# Substitutions in a nanobody designed against a Vibrio DUF3019 protein

The target is a DUF3019 domain-containing protein from Vibrio.

Target sequence: MKHKLFIALGLSLFGTAAMAQSLPPASIQSLGCDQATNRCSLTLNLEQVGPAECTANQITWESDSEQGKLAVALLSSAMMTNHQVEIELSNACYNALPELASFNVLARKSVK

Starting nanobody (binder), numbered sequentially: EVQLVESGGGLVQPGGSLRLSCTTSTSLSDFLLVGWYRQAPGKQRELVASIVLEKIIIYADSMKGRFTISRDNARNTVFLEMNNLTTEDTAVYYCNALRLTSSGEIIFYWGQGTQVTVSS

All structures and outcomes described here are computed predictions, and none has been measured experimentally.

## Trial 1: G104D

Binder Gly104, in CDR3, only grazes target Cys33 and Gln35. G104D is predicted to disfavor binding relative to the starting design, which remains the current lead. The aspartate rests against target Cys33, Asp34 and Gln35 and hydrogen-bonds to the Gln35 backbone, while binder Leu53 loses target Lys69. A negative charge beside Asp34 may cost more than the added contacts return.

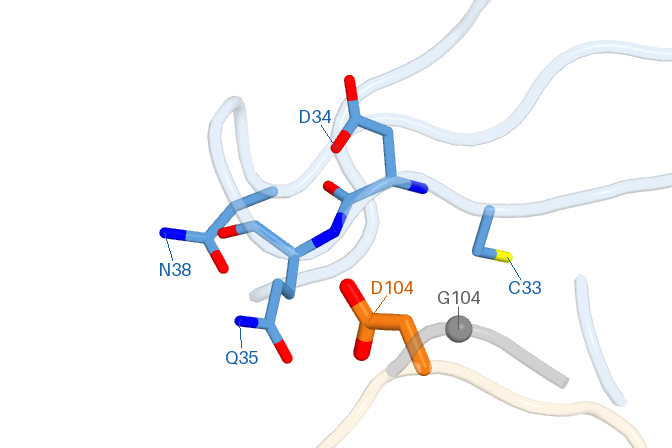
G104D near target Cys33, Asp34, Gln35 and Asn38, with the old side chain gray, the new one orange and target residues blue. Throughout, dashed lines are the polar contacts of just the one model drawn; the discussion ignores those that don't recur across predictions.

## Trial 2: T101R

Binder Thr101, in CDR3, has no persistent contact with the target. The predicted consequence of T101R for complex formation is a loss, and the substitution is dropped. Arginine finds no partner either, so the contacts do not explain the result.

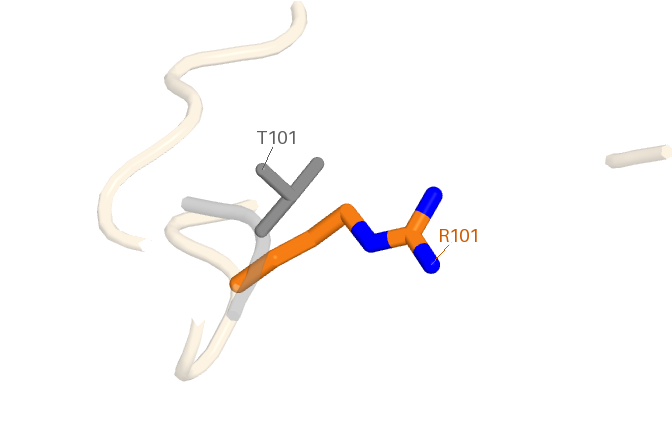
T101R, with no target residue near enough to be drawn.

## Trial 3: S103A

Binder Ser103, in CDR3, brushes target Cys33. In predicted binding, S103A leaves the binder on par with the current lead, and it is not adopted. Alanine makes a similarly faint contact with target Gln35, suggesting that the serine hydroxyl contributes little.

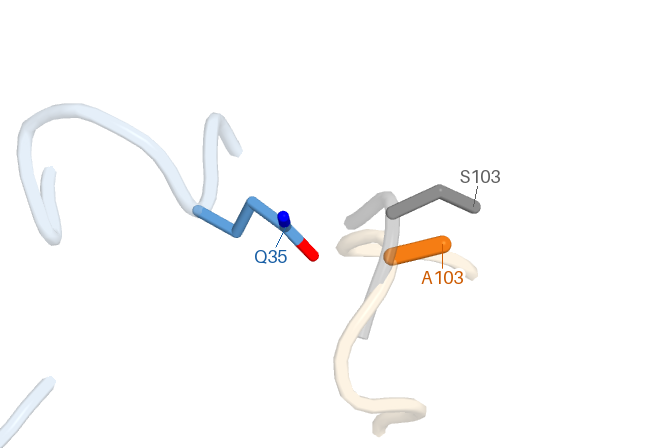
S103A beside target Gln35.

## Trial 4: D30S

Binder Asp30, in CDR1, does not steadily touch the target. D30S has a neutral influence on predicted binding, and the current lead stands. Serine also stays clear of the target, which probably explains why removing the charge matters little.

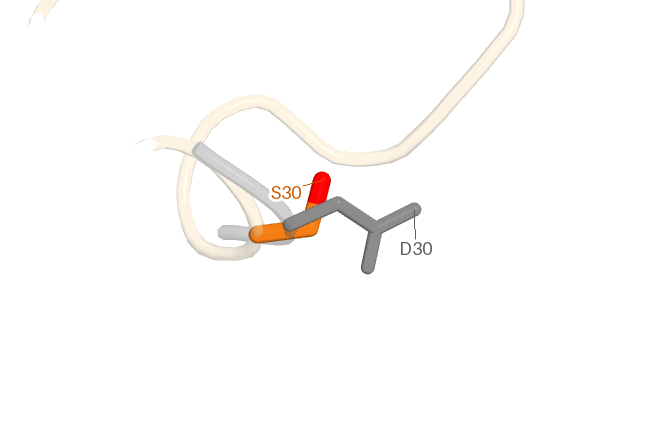
D30S, with no target residue within drawing range.

## Trial 5: L53P + S103Q

Binder Leu53, in CDR2, lies against target Glu66 and Lys69, while binder Ser103 skims Cys33. L53P + S103Q brings a large predicted loss in complex formation and is discarded. The variant has no reliably modelled binding mode. Proline could distort CDR2 and remove leucine's contact with the target helix, but its effect cannot be separated from that of the glutamine.

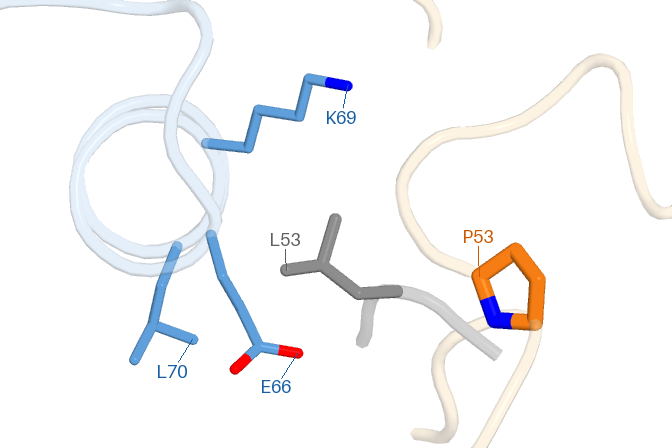
L53P near target Glu66, Lys69 and Leu70, with the variant overlaid on the earlier design's pose.

## Trial 6: L100N + S102I

In CDR3, binder Leu100 sits against target Cys33, and binder Ser102 lightly touches Gln35. L100N + S102I is predicted to make the binder far inferior to the current lead, which is retained. The binder can no longer be placed with confidence. A polar amide may be a poor replacement for leucine against the fairly nonpolar cysteine, or isoleucine may crowd the loop.

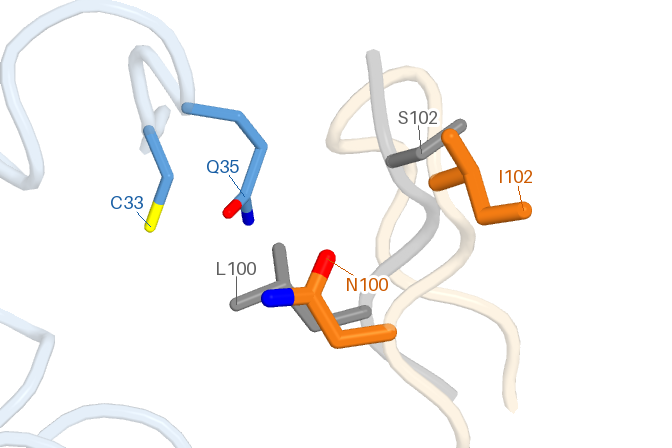
L100N + S102I near target Cys33 and Gln35.

## Trial 7: K55R + G104L

Binder Lys55, in CDR2, forms a salt bridge with target Glu66, and binder Gly104 has only glancing contact with Cys33 and Gln35. K55R + G104L is predicted to favor binding, and this variant becomes the current lead.

Arg55 keeps the salt bridge, and Leu104 settles against Cys33 and Gln35. Binder Leu100 shifts from target Cys33 to Val72, and binder Ile106 gains target Ser76. Leucine plausibly covers this surface without the charge penalty suspected for aspartate, although arginine may share the credit.

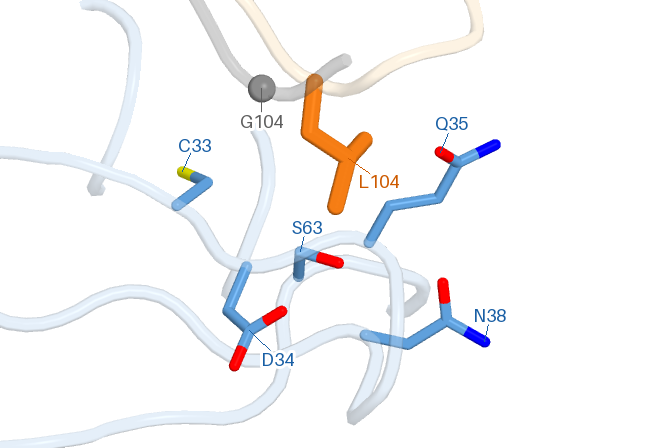
G104L among target Cys33, Asp34, Gln35, Asn38 and Ser63.

## Trial 8: N96T

Binder Asn96, at the base of CDR3, has no lasting target contact. The modelled consequence of N96T for complex formation is a gain, and it is carried forward.

Threonine does not engage the target either, but binder Tyr37 gains a hydrogen bond to target Ser77. Binder Leu32, Gln44 and Leu53 lose packing with target Ala73, Arg108 and Lys69, respectively. The benefit appears indirect: a β-branched residue may steady the strand leading into CDR3 and adjust how the framework meets the target.

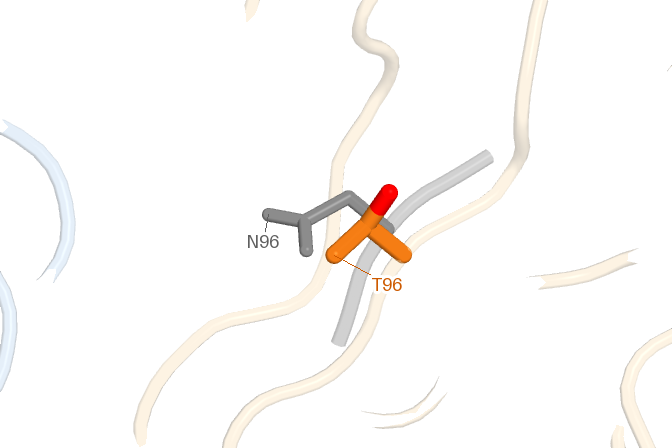
N96T, with no target residue close enough to appear.

## Trial 9: L32M + L53E

Binder Leu32, in CDR1, contacts target Lys69 and Val72, while binder Leu53 now contacts Glu66 and Leu70. L32M + L53E is expected to make the binder far inferior to the current lead and is set aside. No dependable complex emerges. Glutamate would put a negative charge beside acidic Glu66 and nonpolar Leu70, a plausible mismatch, though the methionine may also contribute.

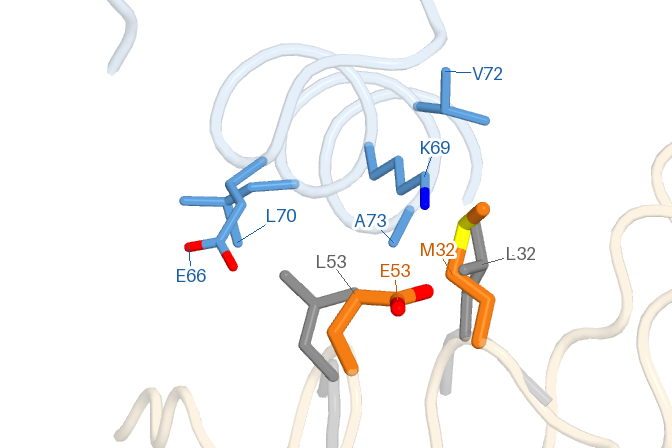
L32M + L53E near target Glu66, Lys69, Leu70, Val72 and Ala73.

## Trial 10: V52I

Binder Val52, in CDR2, rests on target Leu70. V52I is predicted to have a neutral influence on binding, so valine stays. Isoleucine reaches target Ala73 and Leu74 as well as Leu70, and binder Leu32 and Leu53 regain target Ala73 and Lys69, respectively. The site seems to accommodate the extra carbon, but the broader contact brings no clear advantage.

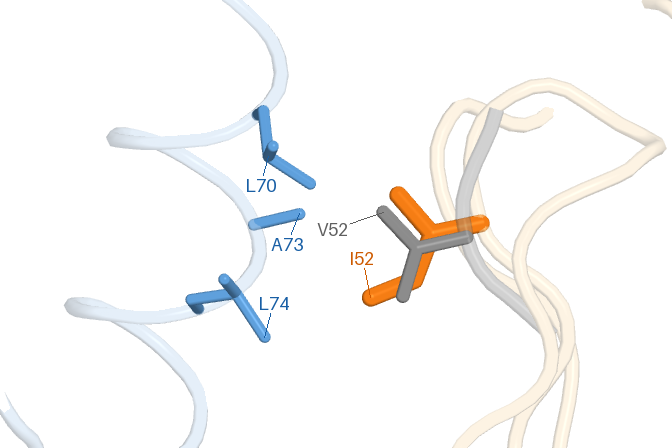
V52I beside target Leu70, Ala73 and Leu74.

## Trial 11: L33F + L53F

Binder Leu33, in CDR1, contacts target Ala73, and binder Leu53 lies against Glu66 and Leu70. For complex formation, L33F + L53F means a large predicted loss, and neither substitution is kept. The binder's position on the target becomes uncertain. Both positions face the same target helix, where one or both aromatic rings may be too bulky.

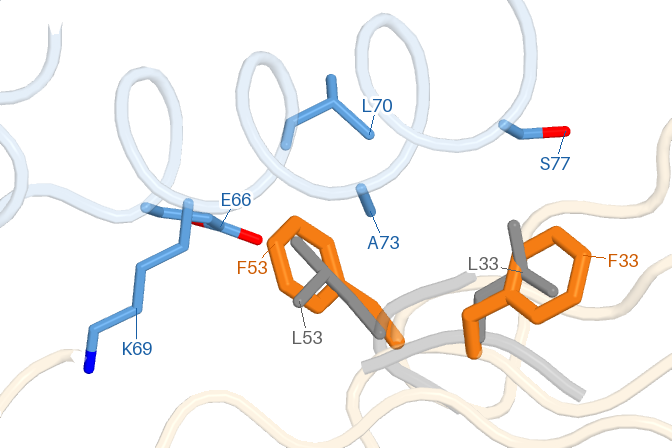
L33F + L53F near target Glu66, Lys69, Leu70, Ala73 and Ser77.

## Trial 12: R99E + L104K

In CDR3, binder Arg99 has no stable target contact, whereas binder Leu104 meets target Cys33, Gln35 and Asn38. In predicted binding, R99E + L104K makes the binder superior to the current lead, which it replaces.

Lys104 preserves leucine's contacts, adds target Asp34 and forms a salt bridge with target Asp64. Binder Leu100 regains target Cys33, while Glu99 makes no steady contact. Lysine's hydrocarbon stem can lie along the surface as its amine reaches the acidic patch, which also fits the poor showing of aspartate here. A contribution from R99E cannot be excluded.

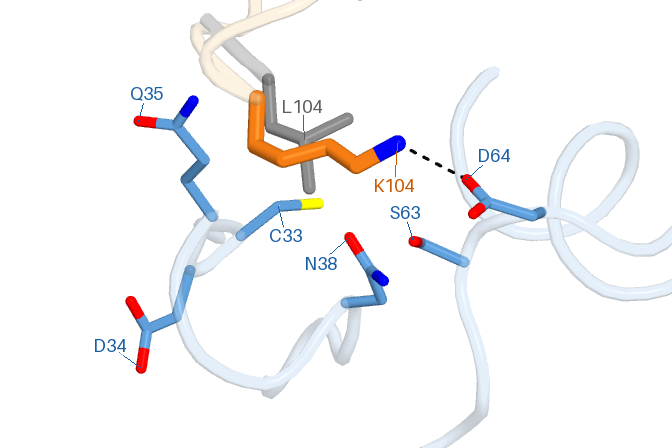
L104K among target Cys33, Asp34, Gln35, Asn38, Ser63 and Asp64.

## Trial 13: L33A + K104G

Binder Leu33 now only skims target Ala73 and Ser77, while binder Lys104 contacts Cys33, Asp34, Gln35 and Asn38 and pairs with Asp64. L33A + K104G is predicted to strongly disfavor binding, and the current lead is unchanged.

Ala33 grazes Ala73, and Gly104 retains only faint contact with Cys33 and Gln35. Binder Leu32, Val52 and Leu98 close onto target Ala73, but binder Leu53 loses Leu70 and Ile106 loses Cys33. Removing the salt bridge probably hurts, and alanine may leave a gap that its neighbors fill imperfectly.

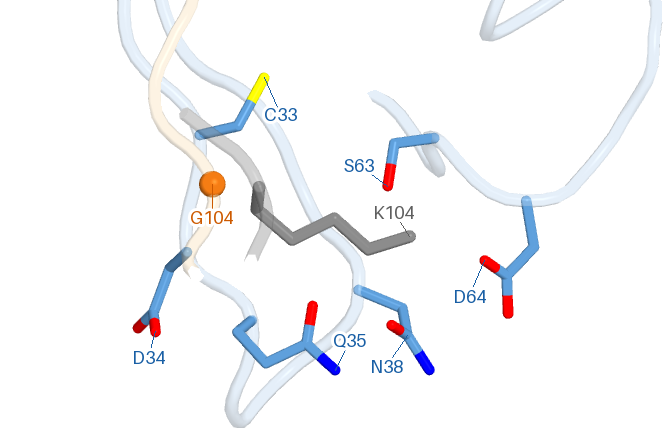
K104G near target Cys33, Asp34, Gln35, Asn38, Ser63 and Asp64.

## Trial 14: I56L + K104G

Binder Ile56, in CDR2, sits against target Leu70, and binder Lys104 spans the patch around Asp34 and Asp64. The computed consequence of I56L + K104G for complex formation is a loss, so both are dropped.

Leu56 makes only slight contact with Leu70, and Gly104 merely brushes Cys33 and Gln35. Binder Ile106 gains target Leu31, while binder Tyr37 loses Met80. The missing lysine could account for the decline, leaving the cost of looser packing at position 56 unresolved.

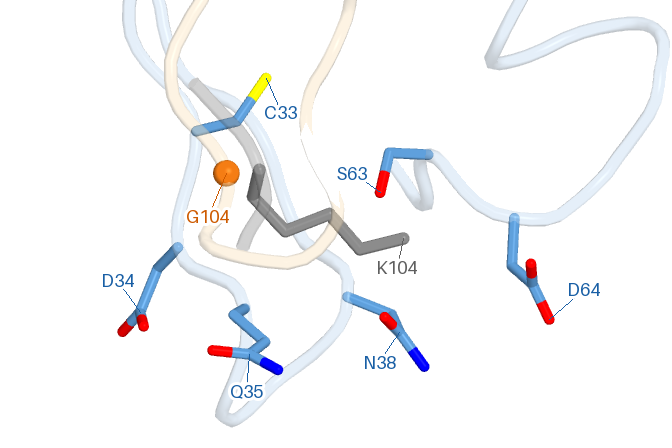
K104G beside target Cys33, Asp34, Gln35, Asn38, Ser63 and Asp64.

## Trial 15: R55K + K104G

Binder Arg55 and Lys104 form salt bridges with target Glu66 and Asp64, respectively. R55K + K104G is predicted to leave the binder inferior to the current lead and is not carried forward.

Both bridges disappear: Lys55 has no consistent partner and Gly104 only grazes Cys33 and Gln35, although binder Leu98 gains target Ala73. Lysine did reach Glu66 in the starting design, so arginine may simply hold it more reliably. The shared K104G makes glycine a likely contributor to this and the two preceding declines.

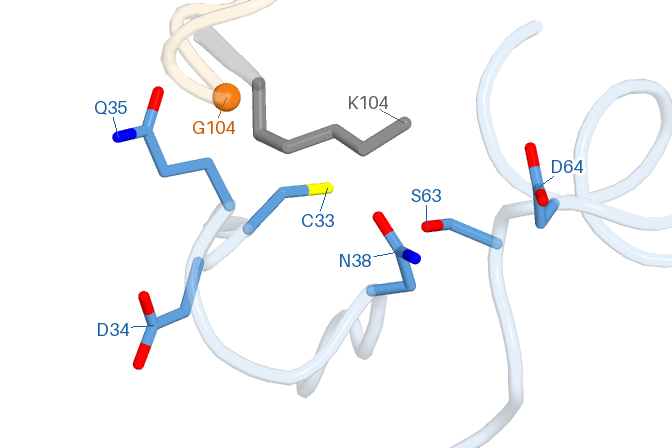
K104G with target Cys33, Asp34, Gln35, Asn38, Ser63 and Asp64.

## Trial 16: L32T + S103G

Binder Leu32 lies against target Lys69 and Val72, and binder Ser103 lightly touches Gln35. L32T + S103G is expected to disfavor binding, and the current lead stays. Thr32 keeps Lys69 but loses Val72, while Gly103 still brushes Gln35. The shorter, more polar threonine is the likelier cause, since it gives up a hydrophobic contact and position 103 has already tolerated alanine.

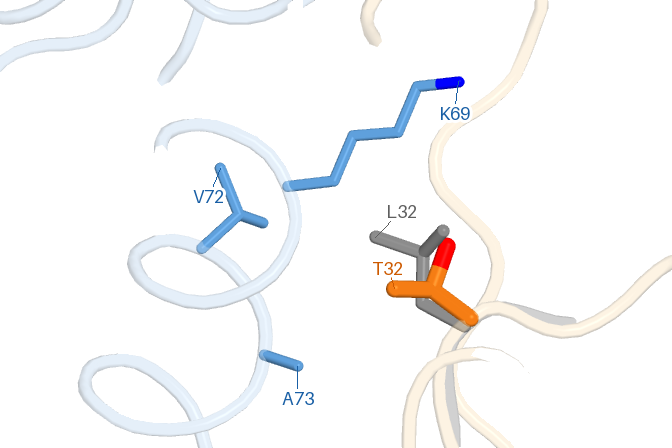
L32T near target Lys69, Val72 and Ala73.

## Trial 17: L53I + S103G

Binder Leu53 contacts target Glu66 and Leu70, with binder Ser103 again just touching Gln35. L53I + S103G makes no appreciable difference to predicted complex formation and is not adopted. Ile53 keeps Glu66 and trades Leu70 for Lys69, and Gly103 retains the faint Gln35 contact. An aliphatic residue of leucine's size appears sufficient at position 53. The apparent tolerance of S103G also points toward L32T as the liability in trial 16.

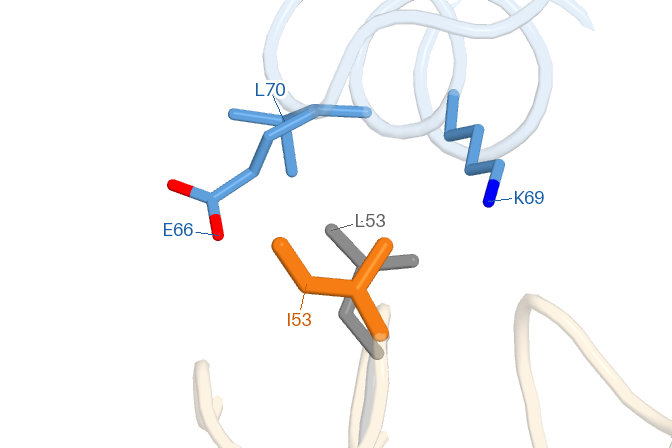
L53I beside target Glu66, Lys69 and Leu70.

## Trial 18: L98W + F108V

In CDR3, binder Leu98 skims target Val72, Ala73 and Ser76, and binder Phe108 rests on Ser76 and Met80. In predicted binding, L98W + F108V makes the binder far inferior to the current lead, and it is discarded. The model yields no trustworthy arrangement of the complex. Tryptophan may crowd the helix, valine may fall short of Met80, or both.

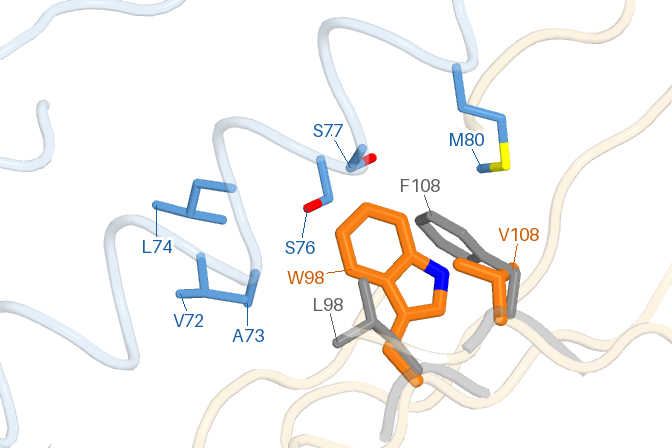
L98W + F108V near target Val72, Ala73, Leu74, Ser76, Ser77 and Met80, with the variant overlaid on the earlier design's pose.

## The final design

The best design comes from trial 12 and differs from the start by K55R + N96T + R99E + G104K. It is predicted to bind far better than the starting nanobody, with a confidently modelled interface.

Final sequence: EVQLVESGGGLVQPGGSLRLSCTTSTSLSDFLLVGWYRQAPGKQRELVASIVLERIIIYADSMKGRFTISRDNARNTVFLEMNNLTTEDTAVYYCTALELTSSKEIIFYWGQGTQVTVSS

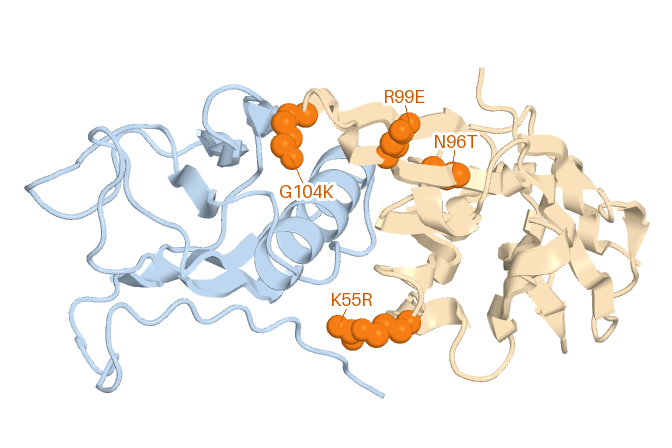
The final complex, with the target pale blue, the binder pale orange and side chains that differ from the start as orange spheres.

## What the predictions favor against this target

The predictions favor hydrophobic coverage of the target helix running from Glu66 to Thr81. Medium aliphatic side chains suit binder positions 32 (target Lys69 and Val72), 53 (Glu66 and Leu70), 56 (Leu70) and 58 (Leu74). Binder Leu100 and Ile106 cover target Cys33, with Ile106 also reaching Val72. The binder's aromatic Tyr37, Phe108 and Trp110 gather around target Met80, and Tyr37 hydrogen-bonds to Ser77.

Complementary charges flank this surface. The favored designs place arginine at binder position 55 against target Glu66 and lysine at 104 against target Asp64. Binder Gln44, Arg45 and Glu46 hold target Arg108 through hydrogen bonds and a salt bridge, although these framework positions are not varied here. Threonine at binder position 96 is favored without touching the target, while positions 30, 52 and 103 tolerate modest changes.

The predictions argue against aspartate or glycine at binder position 104, arginine at 101 and probably threonine at 32. On the evidence of paired substitutions only, they also discourage proline, glutamate or phenylalanine at 53, a polar residue at 100, and large changes in side-chain size at 33, 98 and 108.